# Editing a minibinder against a putative flavin-nucleotide-binding protein

The binder covered a patch of helices, strands and loops on a putative flavin-nucleotide-binding protein from the Terrabacteria group. This surface combined exposed hydrophobic side chains with tyrosine hydroxyls, accessible backbone groups and a few charges.

Target sequence: MPDEAVRRELDKPIARELLRTAPLARIAYHGPDGFPRVVPVGFHWDGTHVVICTVPTAAKVAALRADERVALTIDTATEPPRALLLRGTARIEVVDGVPDEYLMANRKTGDPARWRVFEQQVRDLYDRMAKIRVTPVWA

Starting binder, 67 residues: MDLKDELLEFFDDKEDDLLANPDINEGTKKVVRRFFRMLKRMVRESESESDYYSAYLYFYKNTHNFF

Predicted structure:
């Protein structure tokens, strides 16, 4: 879905590094009261979408169903400081259990030696999750 | 107060704040309780500052799940 110009920007080495390694993005979206909302979110880049997983009853899920348009910033304070800015549209799918994308997002930080035990505990937390797939339309 | 006790108190306070938040529905509050139960257990059952940091980091990255 992203056009050639967007794919070109996201294929740049700096963008690929940020998408692969940054632990958080900031997602901005239209709130139900007319005010913008912005929150930090974990995410996984699957090569096409920024995937954000959350609780299905979270307020952002209802807000994104009402207005799919989002902006994201992904940055690092490491030298040289870098930022990726993008705009996109969100699609939501509620799934049973914990998506792999949620676990992959969390694996960007932390101790690999502890992931197996920790992720079993994480799977016990959530009966279902909402997958928010953001398709970039500008970068 | 040591780091372990400070972190457990921090998680108790944050859990109380979320459970009292009228914008969070009852279904989400069930998940809030499970979330903090896991984090507090991880902290209580460890003597490692690395584990305390891991618990805090997970809290920080994933609190958005309730909003």
């Amino acid at each position: 879905m992203p056009d050639e110009a967007v794919r070109r920007e996201l294929d740049k080495p700096i963008a690929r590094e940020l998408l692969r390694t940054a632990p958080l993005a900031r997602i901005a979206y239209h709130g139900p009261d007319g005010f913008p909302r912005v929150v930090p979110v974990g995410f996984h880049w699957d090569g096409t979408h920024v995937v954000i997983c959350t609780v299905p009853t979270a307020a952002k899920v209802a807000a994104l169903r009402a207005d799919e348009r989002v902006a994201l910033t992904i940055d690092t304070a490491t030298e040289p400081p870098r930022a990726l800015l993008l705009r996109g549209t969100a699609r939501i799918e509620v799934v049973d259990g914990v998506p792999d994308e949620y676990l992959m997002a969390n694996r960007k930080t932390g101790d690999p030696a502890r992931w197996r035990v920790f992720e079993q505990q994480v799977r016990d937390l959530y009966d279902r999750m909402a997958k928010i797939r953001v398709t970039p339309v500008w970068a | 107060m040591d780091l372990k006790d400070e972190l457990l108190e921090f998680f108790d306070d944050k859990e109380d704040d979320l459970l009292a938040n009228p914008d969070i529905n009852e279904g989400t509050k069930k998940v809030v309780r499970r979330f903090f139960r896991m984090l507090k257990r991880m902290v209580r059952e460890s003597e490692s500052e690395s584990d305390y940091y891991s618990a805090y980091l997970y809290f920080y990255k994933n609190t958005h799940n309730f909003f």

All structures and binding effects described here were computed rather than measured.

The binder's second and third helices made most of the contacts. Its Met38 and Tyr58 lay against the target's Phe118 and Val122, while its Asn62 and Asn65 hydrogen-bonded to target Tyr102. Each variant was built on, and compared with, the best design so far, called the incumbent.

## Y60L/N62Y/F67A

Y60L/N62Y/F67A was predicted to bind more weakly than the starting design. In the third helix, Leu60 preserved the contact with target Leu24, but Tyr62 lost asparagine's hydrogen bond to target Tyr102. At the binder's tip, Ala67 gave up backbone hydrogen bonds to target Ala59 and Lys60. Either loss could have contributed.

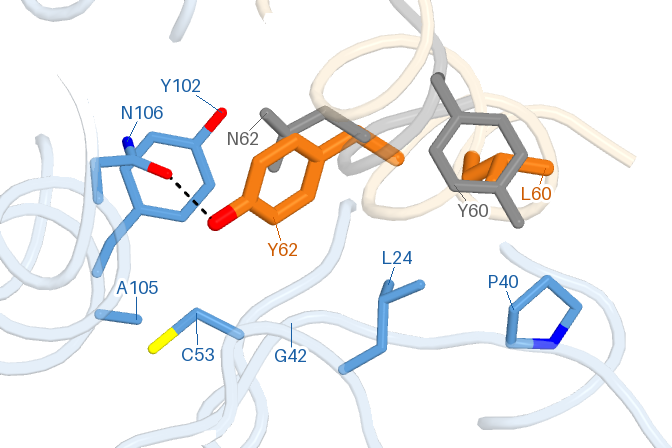
N62Y and Y60L near target Tyr102, Asn106 and Leu24, with old side chains gray, new ones orange and target residues blue. These views use one predicted model apiece and draw its polar contacts as dashes; the discussion ignores those that don't recur across predictions.

## R34D/F35L/N62W

R34D/F35L/N62W was a much poorer predicted binder. In the second helix, Arg34 had formed a salt bridge with target Asp127 and a hydrogen bond to the backbone of target Leu125. Aspartate, shorter and oppositely charged, made neither. Leu35 settled against target Leu125, while Trp62 gained hydrophobic contacts but lost the bond to target Asn106.

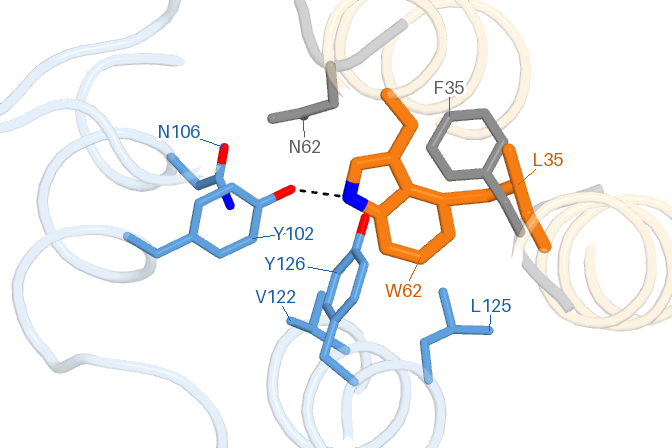
N62W and F35L with target Tyr102, Val122, Leu125 and Tyr126.

## R34H/H64F/N65W

R34H/H64F/N65W was expected to hurt severely. No reliable placement emerged, so the new contacts were unknown. Near the end of the third helix, His64 had hydrogen-bonded to target Lys60, and Asn65 to target Tyr102 and Tyr126. Large rings may have fitted this polar site poorly, although Arg34 was removed too.

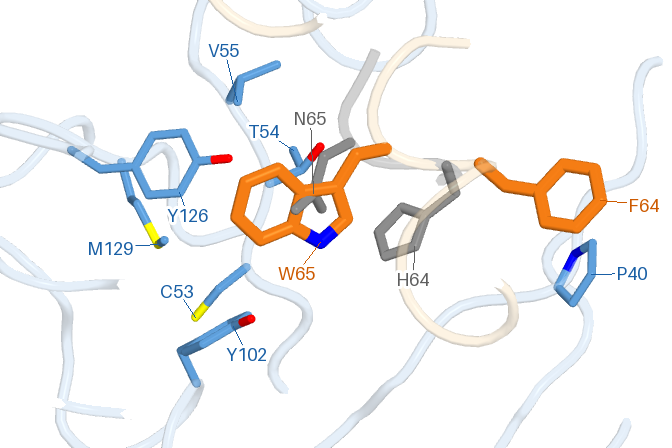
N65W and H64F with target Pro40, Thr54, Tyr102 and Tyr126.

## R34G/Y60L/N65G

R34G/Y60L/N65G was predicted to destabilize the complex greatly. The glycines lost the salt bridge of Arg34 and the hydrogen bonds of Asn65, Leu60 left target Leu24, and the binder shifted. Glycine also favors flexibility, which may have loosened both helices.

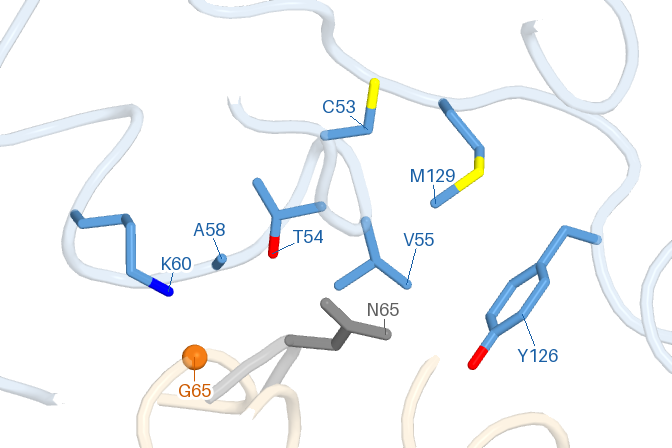
N65G with target Thr54, Val55 and Tyr126.

## R34K/E47Q/N62Q

R34K/E47Q/N62Q was predicted to bind more tightly and became the incumbent. Gln62, a methylene longer than asparagine, kept the hydrogen bond to target Tyr102 and exchanged target Asn106 for Tyr126. Lys34 stayed against target Leu125 and bonded to the backbone of target Asp124, without the old salt bridge. Gln47, in a loop, made no lasting contact. An amide linking both tyrosines was a plausible source of the gain, but no edit was tested alone.

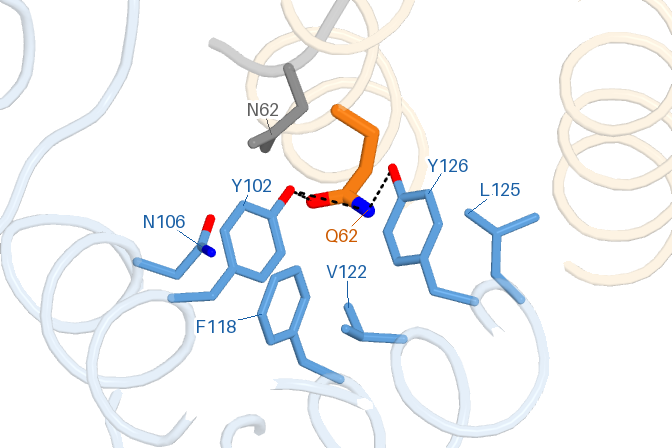
N62Q with target Tyr102, Asn106 and Tyr126.

## F35I

F35I gave a poorer predicted binder. Ile35 retained phenylalanine's contact with target Leu125 and added target Tyr126. However, the binder's Val31 lost contact with target Leu125, and its Gln62 no longer nestled against target Tyr102. Isoleucine branches close to the backbone, which may have disturbed its neighbors.

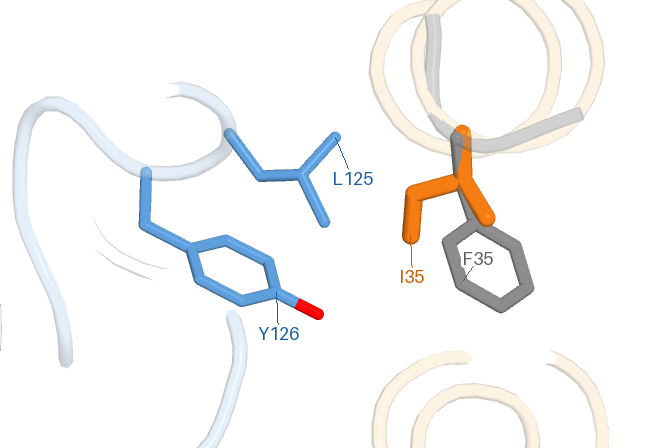
F35I with target Leu125 and Tyr126.

## D23T/F35L/S50T

D23T/F35L/S50T left predicted binding about the same and was not kept. Leu35 took over the contact with target Leu125. Thr50, in the third helix, lost serine's hydrogen bond to target Arg114, and loop position 23 contributed little before or after.

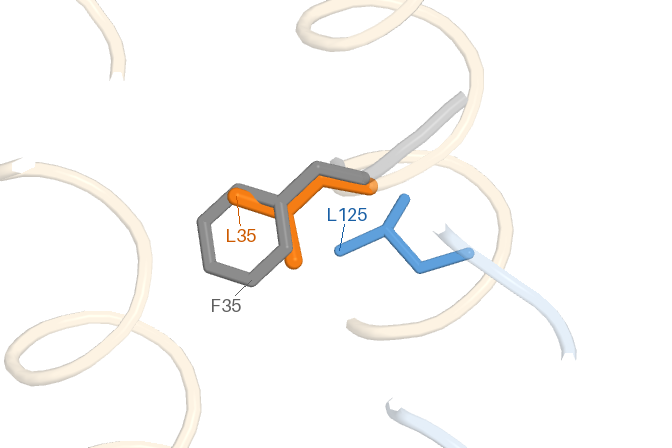
F35L beside target Leu125.

## Q62M/H64I/N65L

Q62M/H64I/N65L was predicted to bind far more weakly. Met62 and Leu65 made hydrophobic contacts around the target's tyrosines but could not hydrogen-bond to their hydroxyls. Ile64 lost the backbone bond to target Lys60. Covering polar groups without offering them partners is costly, and probably contributed here.

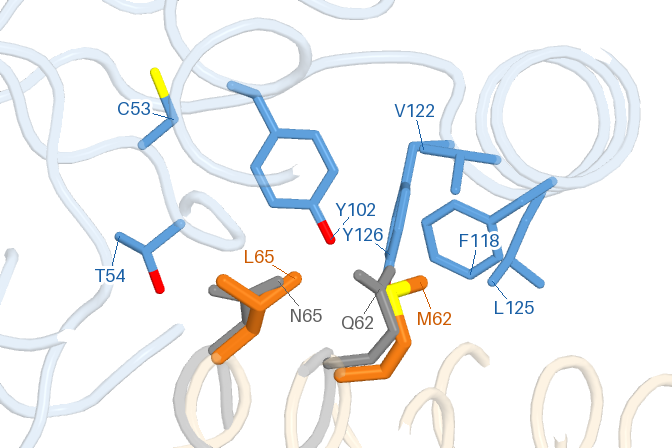
N65L and Q62M with target Thr54, Tyr102, Val122 and Tyr126.

## Y58F

Y58F was predicted to stabilize the complex and was carried forward. Removing the hydroxyl from this third-helix residue sacrificed a hydrogen bond to the backbone of target Gln121. The ring stayed against target Phe118 and Gln121 and now reached Val122, while the binder's Gln62 gained contact with target Leu125. This single edit suggested that hydrophobic fit mattered more here than the hydrogen bond.

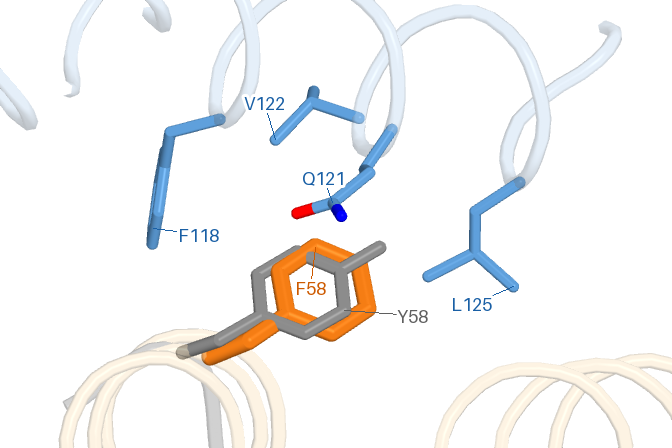
Y58F with target Phe118, Gln121, Val122 and Leu125.

## S50D

S50D made no appreciable difference to predicted binding, so the incumbent stayed. Asp50 lost the hydrogen bond to target Arg114 and formed no salt bridge in its place. Having an opposite charge nearby brought no evident benefit.

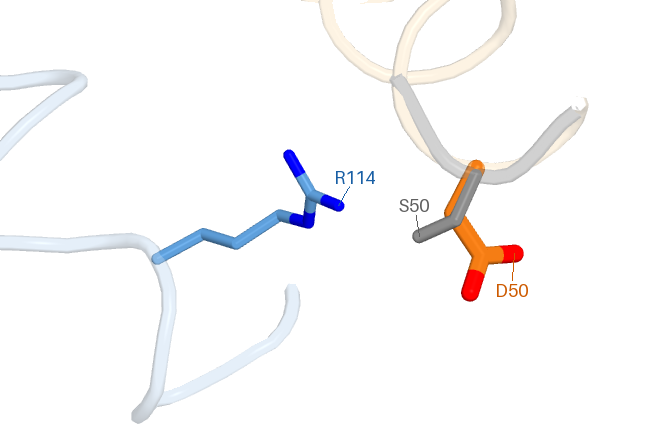
S50D near target Arg114.

## T28K/M38Q/F58E

T28K/M38Q/F58E was a far poorer predicted binder. It could not be positioned with any certainty. The edits removed Thr28, which had hydrogen-bonded to target Thr57, and put polar groups where Met38 and Phe58 had covered the surface around target Val122 and Leu125. Burying a glutamate there would probably have been costly.

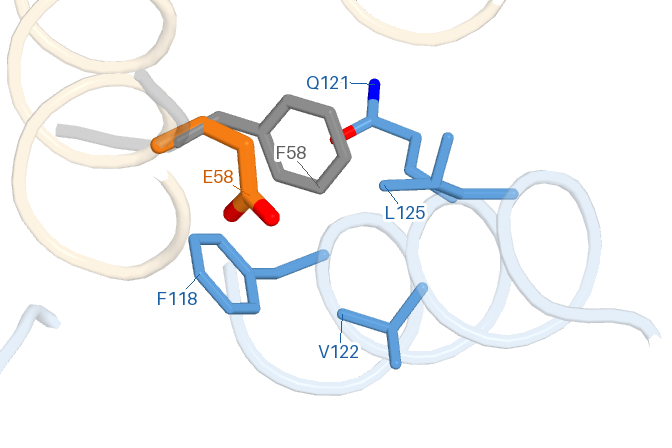
F58E, with the variant laid onto the earlier design's pose, near target Phe118, Gln121, Val122 and Leu125.

## E26P/H64L/F67H

E26P/H64L/F67H was expected neither to help nor to hurt, and was set aside. Position 26 remained out of contact. Leu64 reproduced histidine's contact with target Pro40 and its backbone bond to target Lys60, so the imidazole seemed dispensable. His67 paired its backbone with those of target Ala59 and Lys60.

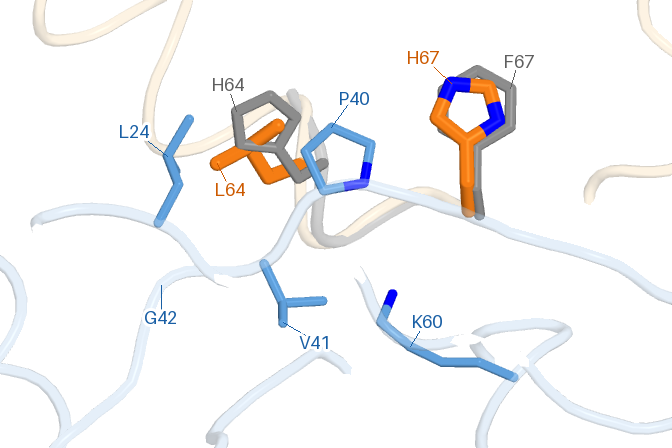
H64L and F67H with target Leu24, Pro40 and Lys60.

## S50E/L57M/F67H

With S50E/L57M/F67H, predicted binding and the incumbent were unchanged. Glu50 was long enough to form a salt bridge with target Arg114, but it also approached target Asp111, whose like charge may have offset the attraction. Met57 only grazed the target, as leucine had, and His67 again made its backbone bonds.

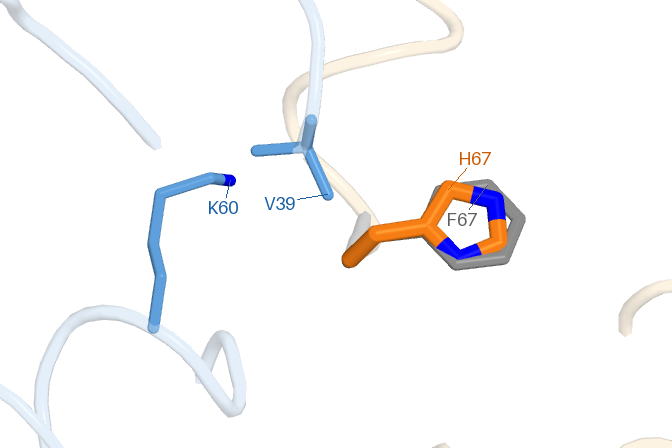
F67H with target Val39 and Lys60.

## N25S/M38L/S54E

N25S/M38L/S54E was expected to hurt. Ser25 kept the loop's hydrogen bond to the backbone of target Thr57, and Glu54 replaced a hydrogen bond to target Arg114 with a salt bridge. Leu38, however, retained only target Gln121, losing Asp124 and Leu125, perhaps for lack of methionine's reach. The binder's Lys61 also lost contacts with target Thr109 and Phe118.

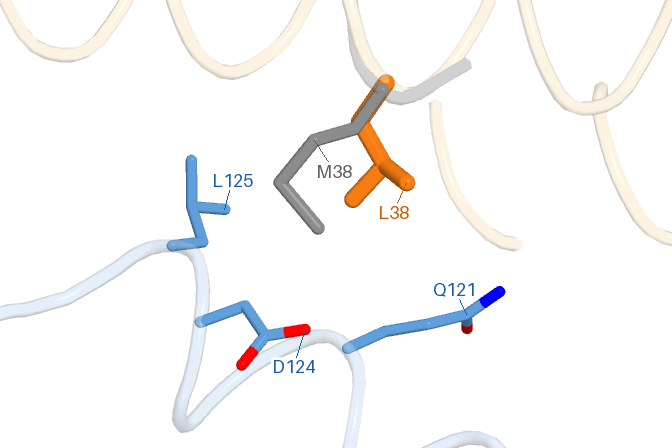
M38L with target Gln121, Asp124 and Leu125.

## N25S/F35L/F67H

N25S/F35L/F67H was a better predicted binder and became the incumbent. Ser25 and Leu35 preserved their predecessors' contacts with target Thr57 and Leu125, respectively. His67 bonded through its backbone to target Ala59 as well as Lys60. Each edit had already appeared in a variant that brought no gain, and the contacts did not clearly explain why this combination differed.

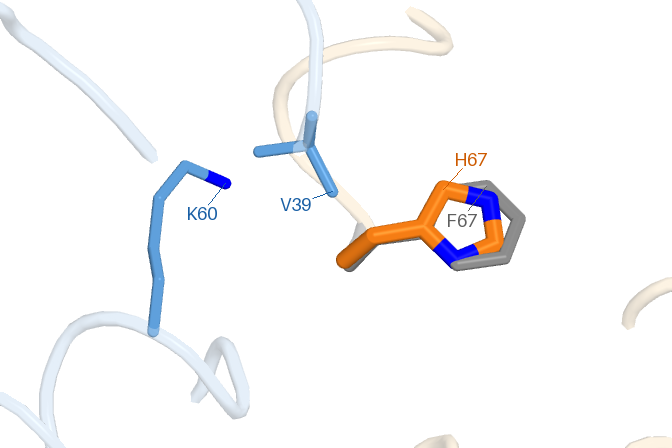
F67H beside target Val39 and Lys60.

## T28N/F58Y/Q62F

T28N/F58Y/Q62F was predicted to destabilize the complex markedly. The binder moved, and Tyr58 left the hydrophobic patch for target Asn106. Phe62 lost glutamine's bonds to both target tyrosines, and Asn28 kept only part of threonine's hydrogen bonding to target Thr57. Weakening several anchors together may have allowed the shift.

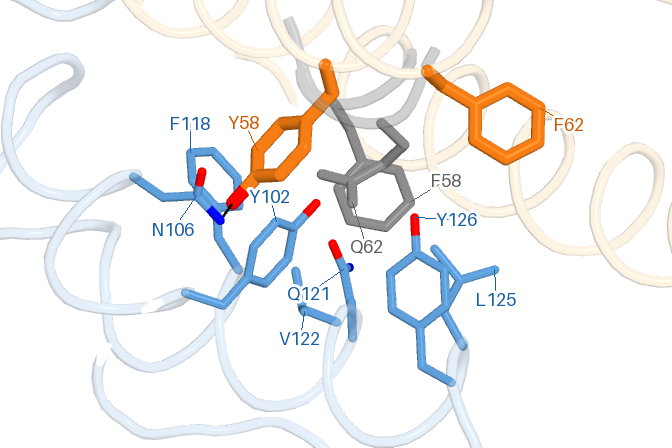
Q62F and F58Y with target Tyr102, Asn106, Phe118 and Tyr126.

## D23Y/M38A/N65L

D23Y/M38A/N65L was predicted to bind much more weakly. Tyr23 remained peripheral, while Ala38 was too short to reach target Gln121 and Leu125. Leu65 sat against target Tyr102 and Tyr126 without asparagine's hydrogen bonds to them. Both the lost packing and the unpartnered hydroxyls were plausible causes.

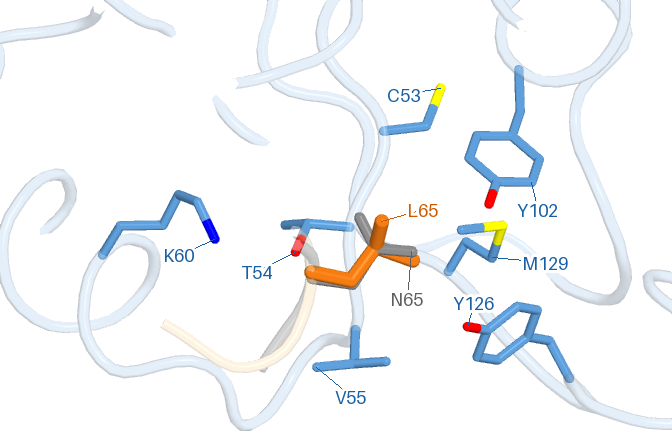
N65L with target Thr54, Val55, Tyr102 and Tyr126.

## M42H/Q62L/N65Y

M42H/Q62L/N65Y was expected to hurt badly. The modelled complex was too uncertain to reveal new contacts. Met42 had rested against target Gln121, and the other edits removed both amides that bonded to the target's tyrosines. Leucine could not replace those bonds, and tyrosine may have been too bulky at position 65.

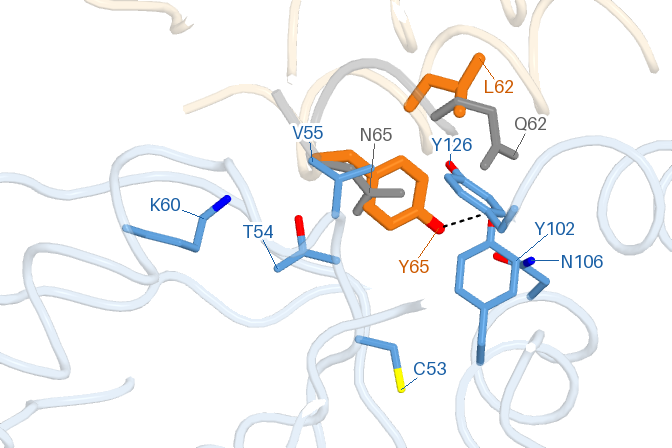
N65Y and Q62L with target Thr54, Tyr102 and Tyr126.

## S50A

S50A was essentially neutral for predicted binding and was not adopted. Alanine could not hydrogen-bond to target Arg114, so serine's bond apparently added little, in line with the other edits at this position.

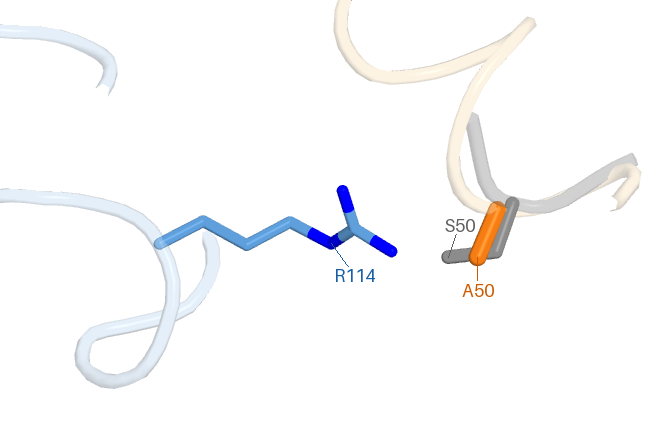
S50A near target Arg114.

## The resulting design

The best design carried N25S/R34K/F35L/E47Q/Y58F/N62Q/F67H. It was predicted to bind far more tightly than the starting design, and its interface was modelled with confidence.

Final sequence: MDLKDELLEFFDDKEDDLLANPDISEGTKKVVRKLFRMLKRMVRESQSESDYYSAYLFFYKQTHNFH

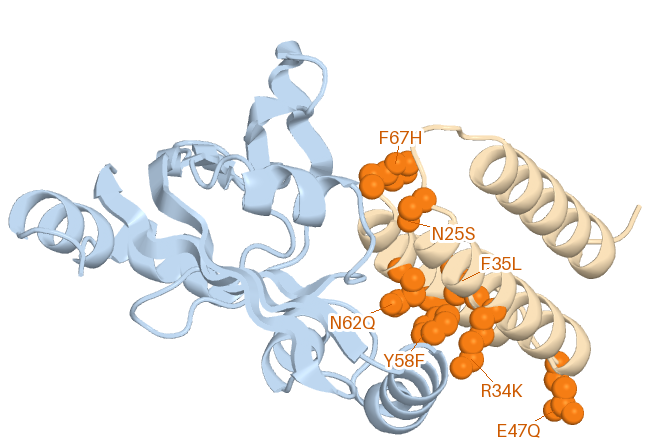
The whole final complex, with the target pale blue, the binder pale orange and side chains that differ from the start as orange spheres.

## What this target wants from a binder

The predictions favored amides facing target Tyr102 and Tyr126, supplied by the binder's Gln62 and Asn65. Every variant with a hydrophobic or aromatic residue at either position fared worse, although all carried other edits too.

Over target Phe118, Gln121, Val122 and Leu125, they favored nonpolar side chains: phenylalanine rather than tyrosine at binder position 58, methionine at 38, and leucine or phenylalanine rather than isoleucine at 35. The binder's Lys34 bordered this patch and needed no salt bridge.

The best design also retained hydrogen bonds from Ser25 and Thr28 to target Thr57, from Lys61 to target Asn106 and Thr109, and from the backbone of positions 64 and 67 to target Lys60. Position 50 tolerated varied side chains, and extra negative charge near target Arg114 brought no predicted gain. The changes to avoid, on these predictions, were replacing the amides with bulk, shortening Met38, and putting charge on the hydrophobic patch.